Antibody Fv designs against an Acidobacteriota DUF6916 domain-containing protein

The target sequence is: MPAPLTEEEFSKHQGTKFHARLDAYETDLDLTEVKGYSAGASEQSGMERFSVFFSGPGEPFLPQGIYQMSHERMGEFELFLVPIAGDEKAFRYEAVFNYFKSEPPAVAGGQVE

The starting Fv, with heavy chain (HC) and light chain (LC) each numbered sequentially, is: VH: EVKLEESGGGLVQPGGSMKLSCVASRFPFSLYDMNWVRQSPEKGLEWVAQIEPELGGYATHYAESVKGRFTISRDDSKSSVYLQMNNLRAEDTGIYYCTGLDFYNWGQGTLVTVSA VL: DIVMTQAAPSVPVTPGESVSISCRSSKSVRYLYHNDFLYWFLQRPGQSPQLLIYRAFPRNSGVPDRFSGSGSGTAFTLRISRVEAEDVGVYYCMQAAQNPFTFGAGTKLELK

Backbone model:
Amino acid sequence: MPAPLTEEEFSKHQGTKFHARLDAYETDLDLTEVKGYSAGASEQSGMERFSVFFSGPGEPFLPQGIYQMSHERMGEFELFLVPIAGDEKAFRYEAVFNYFKSEPPAVAGGQVE
Amino acid sequence: EVKLEESGGGLVQPGGSMKLSCVASRFPFSLYDMNWVRQSPEKGLEWVAQIEPELGGYATHYAESVKGRFTISRDDSKSSVYLQMNNLRAEDTGIYYCTGLDFYNWGQGTLVTVSA
Amino acid sequence: DIVMTQAAPSVPVTPGESVSISCRSSKSVRYLYHNDFLYWFLQRPGQSPQLLIYRAFPRNSGVPDRFSGSGSGTAFTLRISRVEAEDVGVYYCMQAAQNPFTFGAGTKLELK
């Protein structure tokens, strides 16, 4: 059963490894932070807004793009990752989520947009 | 602090050419898309061109209004992006900004005036 | 091309009030099911545009928490609580979901 891509679900897996792959770009990333923004009127309208942050090695660097992600518990899913900071020792990446809670993104395809 | 600094603007006659430069500091320049955006009173802010990093094959993209006349390029060893502007027209007048890192950073702008 | 519409060309405001600035796109600016490529900029007189909000709601570094973004798909709002004198300027939305990237015409925030 694929896991839902929610703030709560990602939070359960902080400190664990996610494998990211796009063509020849491939590395393990550590989920280091889940940051929520779902408050006030947006919360009342049923929207989920959060960011997840990953740390990866200084090499290989992952350019901005759509990565096939895999995780022992969350399964496989696609994420748009953006490198937001880094140096020769480590890079930090962000994925931003903005969706209606009634229509959460699914790990496997075939769901409503 | 990341800094982007544009240069090369000035007065030019219609049909003329000009090359703009943008230099980045404190920025892993080679990793990111770089863009030129211009601003004029008549059209407001207008995206002009983008160049992808080496990992994106240095692919270039242009607004329709400038295709065939403008060429964006980069030199990662100098942390620089360039805009070669040919066959300039009055409607190309404006302040040209260099911007990158998912639009987090903008330079101060360089003024291009196309006037007879 | 995606047309970005900011219906209000200006908004007068008294310091301390809260205001909202709207932006609509002619097509969805959603990118890969979980992103909206919608950006908010402030341009103060004589300055270059400054990024306030990226991808619909996160604040750029150094932006006060009285600025907030919301919305999804084709309709977006920038809210400014407790407006201060330094907030004067023109606010632009932009989409980067599809080339060509396009901007709204701007909404000028003016103090009364």
């Amino acid at each position: 059963m694929p896991a839902p891509l929610t703030e709560e679900e990602f939070s359960k897996h902080q400190g664990t490894k996610f494998h990211a792959r796009l063509d020849a770009y491939e590395t393990d990333l550590d989920l280091t932070e889940v940051k929520g923004y779902s408050a006030g009127a947006s919360e009342q309208s049923g929207m989920e807004r959060f960011s997840v942050f990953f740390s990866g090695p200084g090499e290989p660097f992952l350019p901005q793009g759509i990565y096939q992600m895999s995780h022992e518990r969350m399964g496989e899913f696609e994420l748009f990752l953006v490198p937001i900071a880094g140096d020769e020792k480590a890079f930090r990446y962000e994925a931003v989520f903005n969706y209606f809670k009634s229509e959460p993104p699914a790990v496997a395809g075939g769901q409503v947009e | 602090e990341v800094k982007l600094e544009e240069s090369g603007g000035g007065l030019v006659q219609p049909g003329g050419s000009m090359k703009l430069s943008c230099v980045a500091s404190r920025f892993p320049f080679s990793l990111y898309d770089m863009n030129w955006v211009r601003q004029s009173p008549e059209k407001g802010l207008e995206w002009v061109a983008q160049i992808e990093p080496e990992l994106g094959g240095y692919a270039t993209h242009y607004a329709e209004s400038v295709k065939g006349r403008f060429t964006i390029s980069r030199d990662d060893s100098k942390s620089s992006v360039y805009l070669q502007m040919n066959n300039l027209r009055a409607e190309d007048t404006g302040i040209y900004y260099c911007t990158g890192l998912d639009f987090y950073n903008w330079g101060q702008g360089t003024l291009v005036t196309v006037s007879a | 091309d995606i047309v970005m519409t900011q219906a209000a060309p200006s908004v007068p405001v008294t310091p301390g009030e809260s205001v909202s600035i709207s932006c609509r796109s002619s097509k969805s600016v959603r990118y890969l099911y979980h992103n909206d490529f919608l950006y908010w900029f402030l341009q103060r007189p004589g300055q270059s545009p400054q990024l306030l909000i990226y991808r619909a709601f996160p604040r750029n570094s150094g932006v006060p928490d009285r600025f907030s973004g919301s919305g999804s798909g084709t309709a977006f709002t920038l809210r400014i609580s407790r407006v201060e004198a330094e907030d004067v300027g023109v606010y632009y939305c932009m989409q980067a979901a599809q080339n060509p990237f396009t901007f709204g015409a701007g909404t000028k925030l003016e103090l009364k």

All structures and binding changes here come from computational prediction, not from measurement.

The first mutant, HC Leu55→Tyr/LC Arg30→Lys, is predicted to bind tighter than the start and becomes the running best. HC Leu55 lies against the target's Tyr25, Phe61 and Pro63, whereas the tyrosine here keeps only Pro63. LC Lys30 preserves the arginine's positive charge and its hydrogen bond to the target's Asn98 backbone. These contacts do not explain the gain.

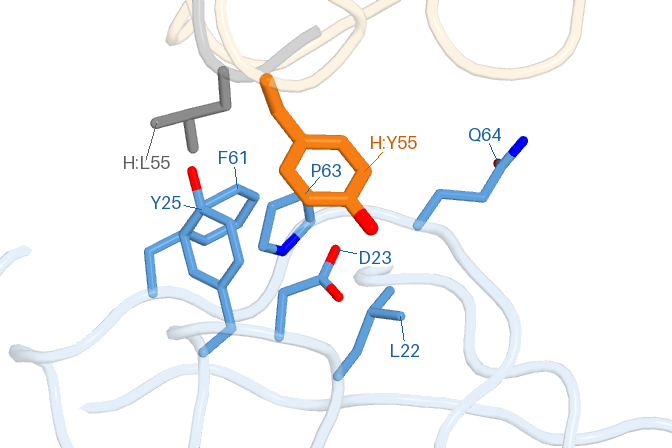
HC Leu55→Tyr near target Tyr25, Phe61 and Pro63, with the old side chain gray, the new one orange and target residues blue. Here and below, any dashes link polar atoms that lie close in one sampled model; the description keeps to bonds found in a majority of the models.

On this prediction, HC Tyr55→Trp/LC Tyr54→Thr would make binding weaker, so the running best stands. The tryptophan meets the target's Pro63 just as the tyrosine does. LC Tyr54, a framework residue, rests against the target's Glu94 and hydrogen-bonds to it. Threonine also has a hydroxyl but seems too short to reach, and the lost contact is the likelier cause.

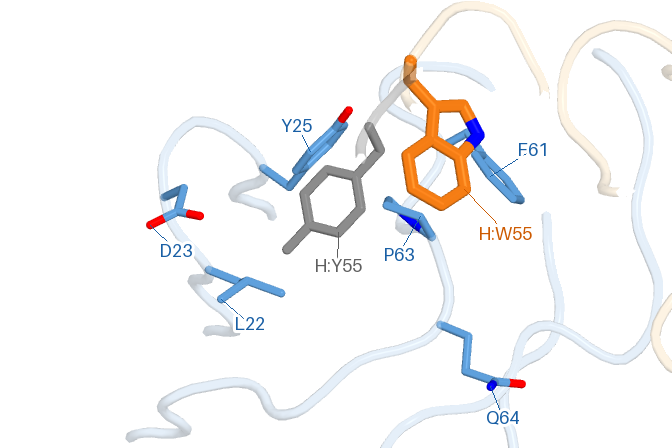
HC Tyr55→Trp near target Tyr25, Phe61 and Pro63.

Swapped into the running best, LC Lys30→Trp/His34→Leu impairs predicted binding and is dropped. LC Trp30 only grazes the target's Asn98, losing the lysine's hydrogen bond. LC His34 bonds to the target backbone at Phe80, Val96 and Asn98. Leucine finds nonpolar contact with target Phe97, Tyr99 and Pro105 but makes none of those bonds, and LC Tyr31 also leaves target Ile66 and Phe80. Hydrophobic bulk appears a poor substitute for this polar network.

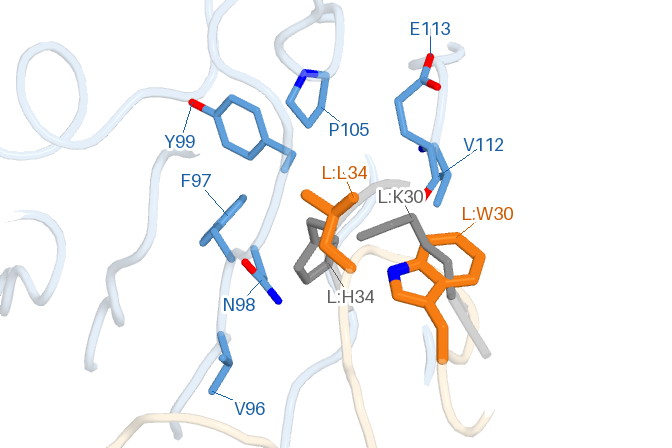
LC His34→Leu and Lys30→Trp near target Phe97, Asn98 and Tyr99.

For the LC His34→Tyr/Phe57→Asp mutant, predicted affinity falls, and neither mutation is kept. LC Tyr34 retains the backbone pairing with target Asn98 but trades the bonds to Phe80 and Val96 for one to the Glu78 backbone. LC Asp57 forms a salt bridge with target Arg49 while giving up the phenylalanine's contact with Phe50, Val96 and Phe97. The new charge pair may not repay that lost hydrophobic cover.

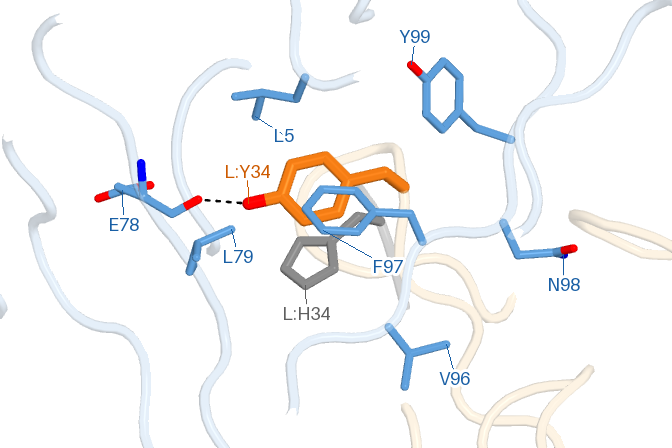
LC His34→Tyr near target Glu78, Leu79 and Phe97.

HC Tyr32→Asn/LC Arg55→Gly leaves the Fv a far weaker predicted binder and is discarded. In the running best, HC Tyr32 sits against target Pro83, while LC Arg55 forms a salt bridge with target Glu94 and lies over Val96. The mutant cannot be placed reliably, so its contacts are unknown. Removing either the ring or the charged side chain could be responsible.

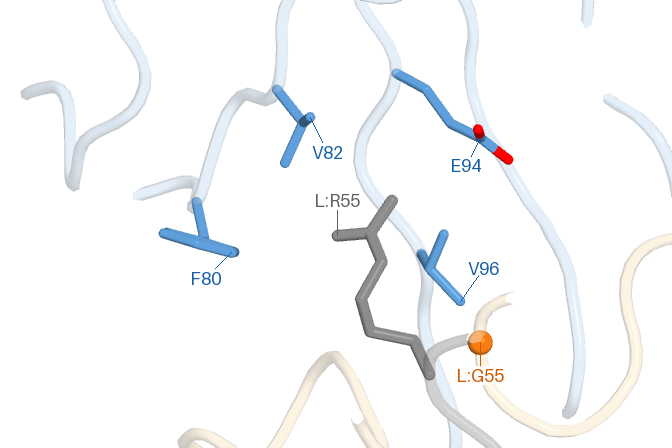
LC Arg55→Gly near target Val82, Glu94 and Val96.

The LC Tyr33→Asn/Asp36→Glu mutant is predicted to bind far more weakly, leaving the running best unchanged. LC Tyr33 touches target Leu5, Glu78 and Pro105 and bonds to the Glu78 backbone, whereas asparagine merely brushes Asn98 and Tyr99. LC Glu36 keeps the aspartate's hydrogen bond to target Asn98, but LC His34 loses target Leu79 and Phe80. The smaller residue at 33 or the longer one at 36 may shift this CDR-L1 loop.

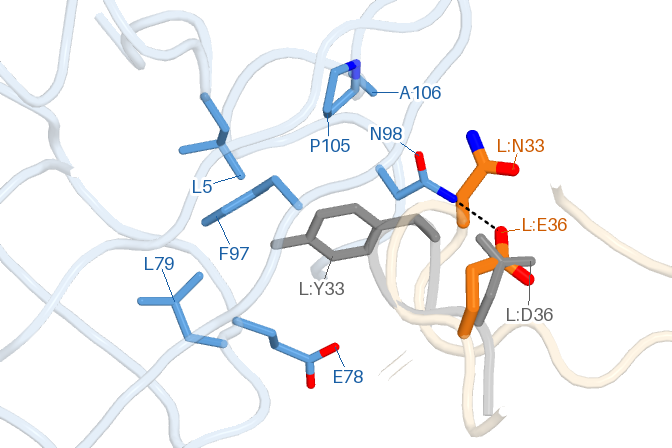
LC Tyr33→Asn and Asp36→Glu near target Glu78, Asn98 and Pro105.

On this prediction, LC Leu32→Ile/Asn35→Met would make binding much weaker, and the pair is set aside. LC Leu32 covers the target's Ile66, Glu78, Leu79 and Phe80, and LC Asn35 also meets Phe80. No trustworthy placement emerges for the mutant. Isoleucine branches nearer the backbone and methionine lacks the amide, so either might disturb the loop's shape.

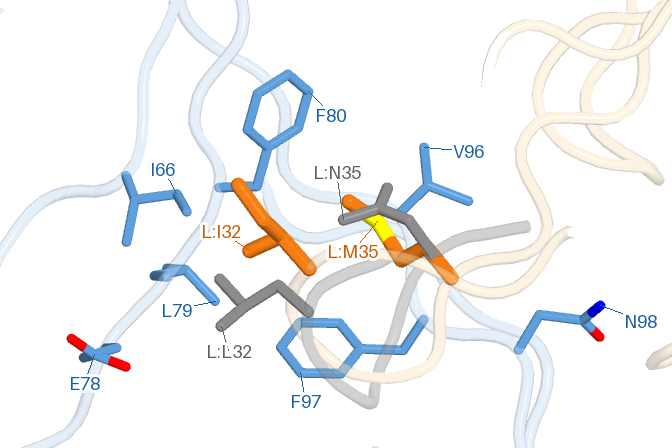
LC Leu32→Ile and Asn35→Met, overlaid on the earlier design's pose, near target Ile66, Leu79 and Phe80.

Introducing LC Tyr33→Phe/Asp36→Asn sharply impairs predicted binding, so the running best stays. The mutations remove only a hydroxyl and a negative charge, from residues that hydrogen-bond to the target's Glu78 backbone and Asn98, respectively. Yet the mutant's position on the target becomes uncertain. This second setback involving LC 33 and 36 suggests that at least one needs quite specific chemistry.

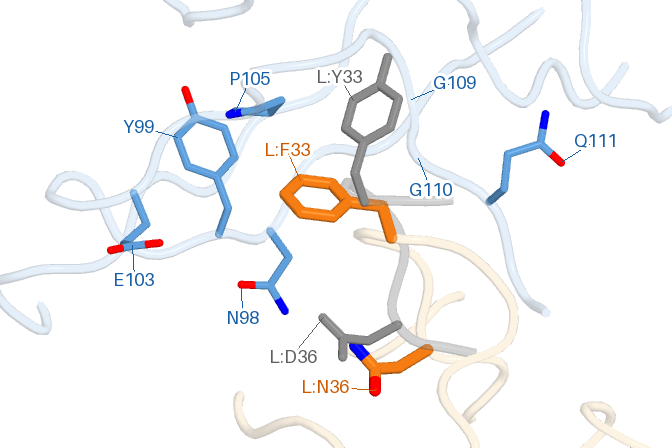
LC Tyr33→Phe and Asp36→Asn near target Asn98, Tyr99 and Pro105.

For HC Leu101→Gln/LC Leu32→Phe, predicted affinity rises, and both mutations are carried forward. HC Leu101 only skims target Pro83, and glutamine also edges toward Gln64, a suitable polar partner. LC Phe32 keeps target Ile66, Glu78 and Leu79 but not Phe80, and its broad ring may suit this partly hydrophobic strand surface. Neither mutation can be credited alone. LC His34 gains target Pro105, while LC Tyr33 loses Leu5 and Glu78, so those tyrosine contacts look dispensable.

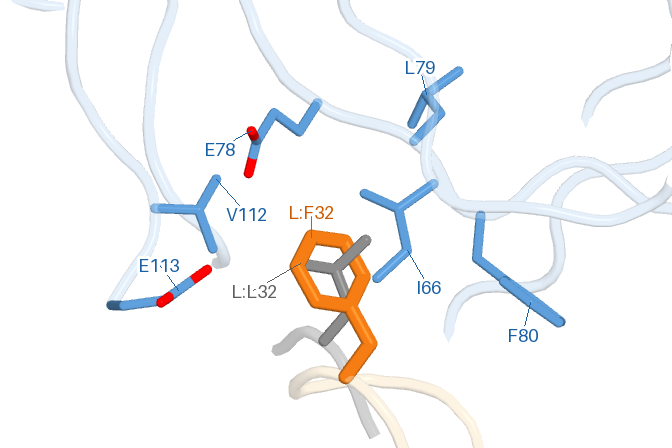
LC Leu32→Phe near target Ile66, Glu78, Leu79 and Phe80.

LC Asn35→Lys/Asp36→Arg leaves the Fv a much weaker predicted binder and is not retained. Long, positive side chains replace the short residues that meet target Phe80 and hydrogen-bond to target Asn98. The modelled arrangement is too uncertain to read. Crowding or charge repulsion within CDR-L1, which already carries LC Lys30, is plausible.

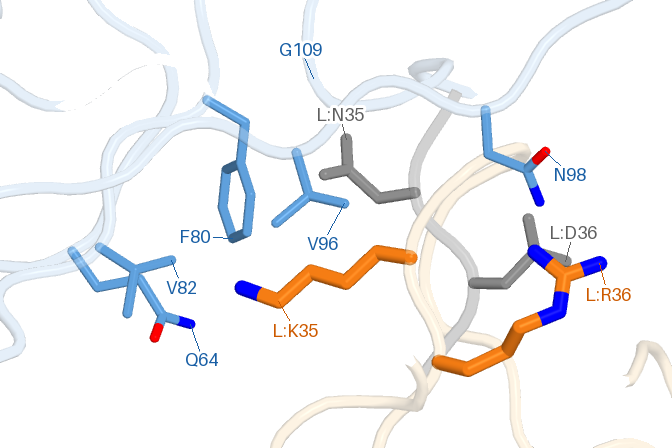
LC Asn35→Lys and Asp36→Arg near target Phe80, Val96 and Asn98.

The HC Tyr55→Met/LC Phe57→Gln mutant is predicted to bind far more weakly than the running best, which stands. HC Tyr55 now covers target Phe61 and Pro63, and LC Phe57 spans target Tyr37, Arg49, Phe50, Val96, Phe97 and Asn98. With both rings gone, no dependable binding mode is found. The earlier aspartate result makes LC 57 the stronger suspect, since a polar side chain poorly matches that largely aromatic patch.

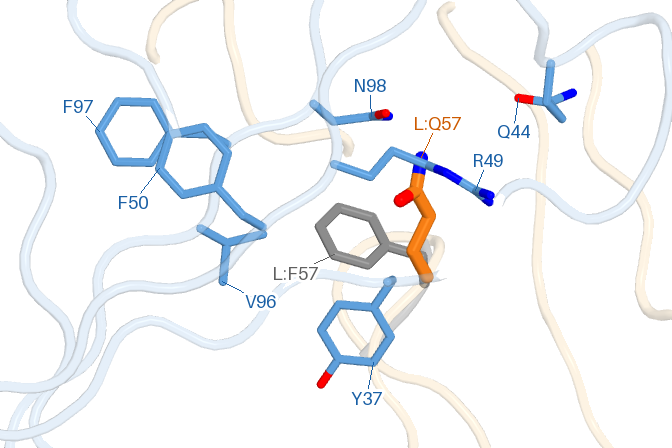
LC Phe57→Gln, overlaid on the earlier design's pose, near target Tyr37, Arg49, Phe50 and Phe97.

On this prediction, HC Tyr32→Phe/Glu52→Lys would make binding stronger, and this mutant becomes the running best. HC Phe32 stays against target Pro83, for which a plain ring suffices, but loses the tyrosine's contact with Phe61. Neither residue at HC 52 touches the target consistently. The contacts leave the gain unexplained, though the charge reversal might favor a target richer in acidic than basic residues.

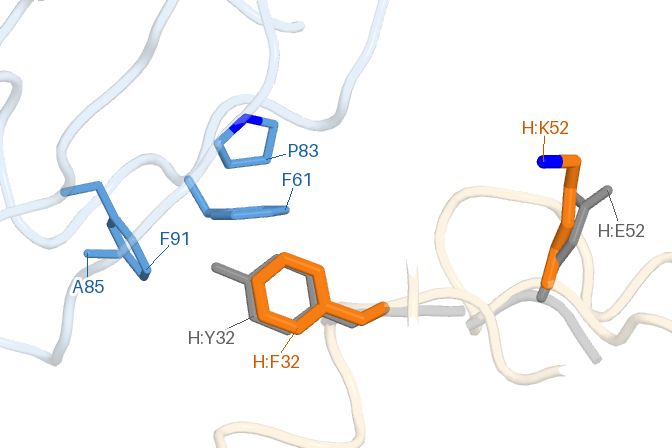
HC Tyr32→Phe and Glu52→Lys near target Phe61, Pro83 and Phe91.

Swapped into the running best, HC Leu31→Glu/Tyr55→Phe impairs predicted binding and is dropped. HC Leu31 touches both Phe61 and Phe91 of the target, whereas glutamate keeps only Phe61 and puts a charge beside a nonpolar ring. HC Phe55 holds target Pro63 but exchanges Phe61 for Tyr25. Either change could loosen the fit around Phe61.

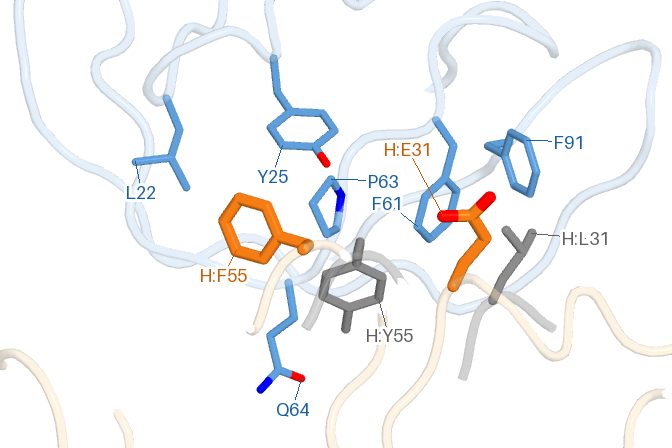
HC Tyr55→Phe and Leu31→Glu near target Tyr25, Phe61, Pro63 and Phe91.

For LC Pro58→Trp/Arg59→Met, predicted affinity falls, so the running best is unchanged. LC Pro58 touches only target Val96. Tryptophan adds Lys35, Tyr37, Phe50 and a hydrogen bond to Ser51, while LC Met59 loses the arginine's faint contact with target Tyr37. Elsewhere, HC Phe32 leaves target Pro83 and LC Tyr54 loses its bond to target Glu94, although LC Lys30 and Tyr33 regain hydrogen bonds. The larger ring may buy local contact by displacing the Fv.

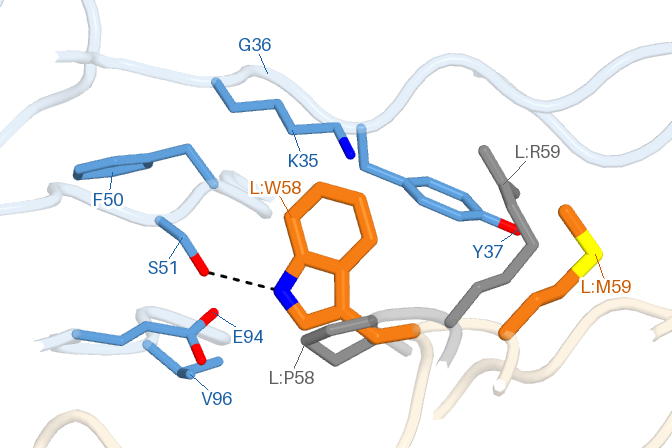
LC Pro58→Trp and Arg59→Met near target Tyr37, Phe50, Ser51 and Val96.

HC Tyr55→Phe/Gln101→Phe leaves the Fv a weaker predicted binder and is not kept. HC Phe55 again trades target Phe61 for Tyr25. HC Gln101 hydrogen-bonds to target Gln64 in the running best, and phenylalanine replaces that bond with nonpolar contact at Pro83 and Ile84. Losing the bond may matter, but both mutants carrying HC Phe55 fare worse, so the missing hydroxyl is also suspect.

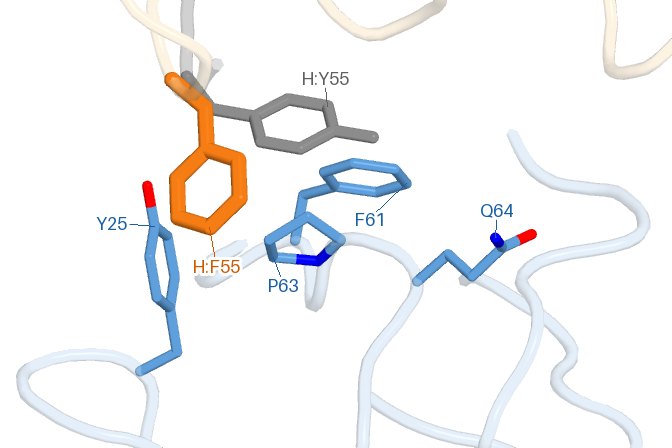
HC Tyr55→Phe near target Tyr25, Phe61, Pro63 and Gln64.

The best design overall carries HC Tyr32→Phe/Glu52→Lys/Leu55→Tyr/Leu101→Gln and LC Arg30→Lys/Leu32→Phe. It is predicted to bind far better than the start, with moderate confidence in the modelled interface.

Its sequence is: VH: EVKLEESGGGLVQPGGSMKLSCVASRFPFSLFDMNWVRQSPEKGLEWVAQIKPEYGGYATHYAESVKGRFTISRDDSKSSVYLQMNNLRAEDTGIYYCTGQDFYNWGQGTLVTVSA VL: DIVMTQAAPSVPVTPGESVSISCRSSKSVKYFYHNDFLYWFLQRPGQSPQLLIYRAFPRNSGVPDRFSGSGSGTAFTLRISRVEAEDVGVYYCMQAAQNPFTFGAGTKLELK

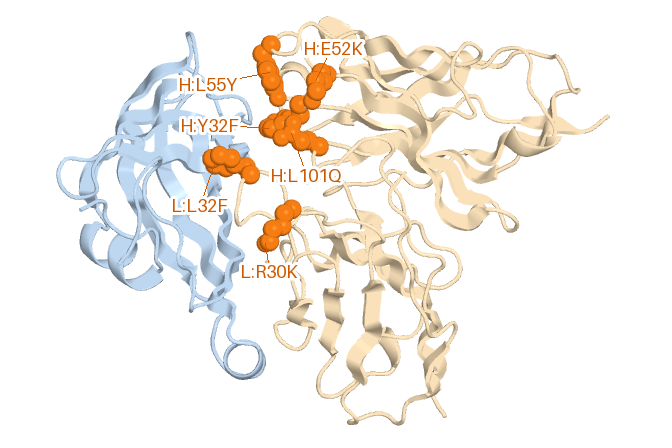
The final complex, with the target pale blue, the Fv pale orange and side chains that differ from the start as orange spheres.

The predictions favor a light chain that carries most of the interface across the target's strands, though paired mutations make each preference an inference. They favor aromatic rings at LC 57, over target Tyr37, Phe50, Val96 and Phe97, and at LC 32, over target Ile66 and Leu79. Polar partners are best retained: LC His34 for the target's Val96 and Asn98 backbone, LC Asp36 for target Asn98, and LC Tyr54 and Arg55 near target Glu94. LC Tyr31, Asn35 and Phe37 cover target Phe80. In the heavy chain, the favored set is Leu31, Phe32 and Tyr55 around target Phe61, Pro63, Pro83 and Phe91, with Gln101 facing target Gln64 and Lys52 outside direct contact.

The predictions argue against altering LC 33 through 36, even conservatively, against polar residues at LC 57 or a charge at HC 31, and against adding bulk that gains contact at the cost of established hydrogen bonds.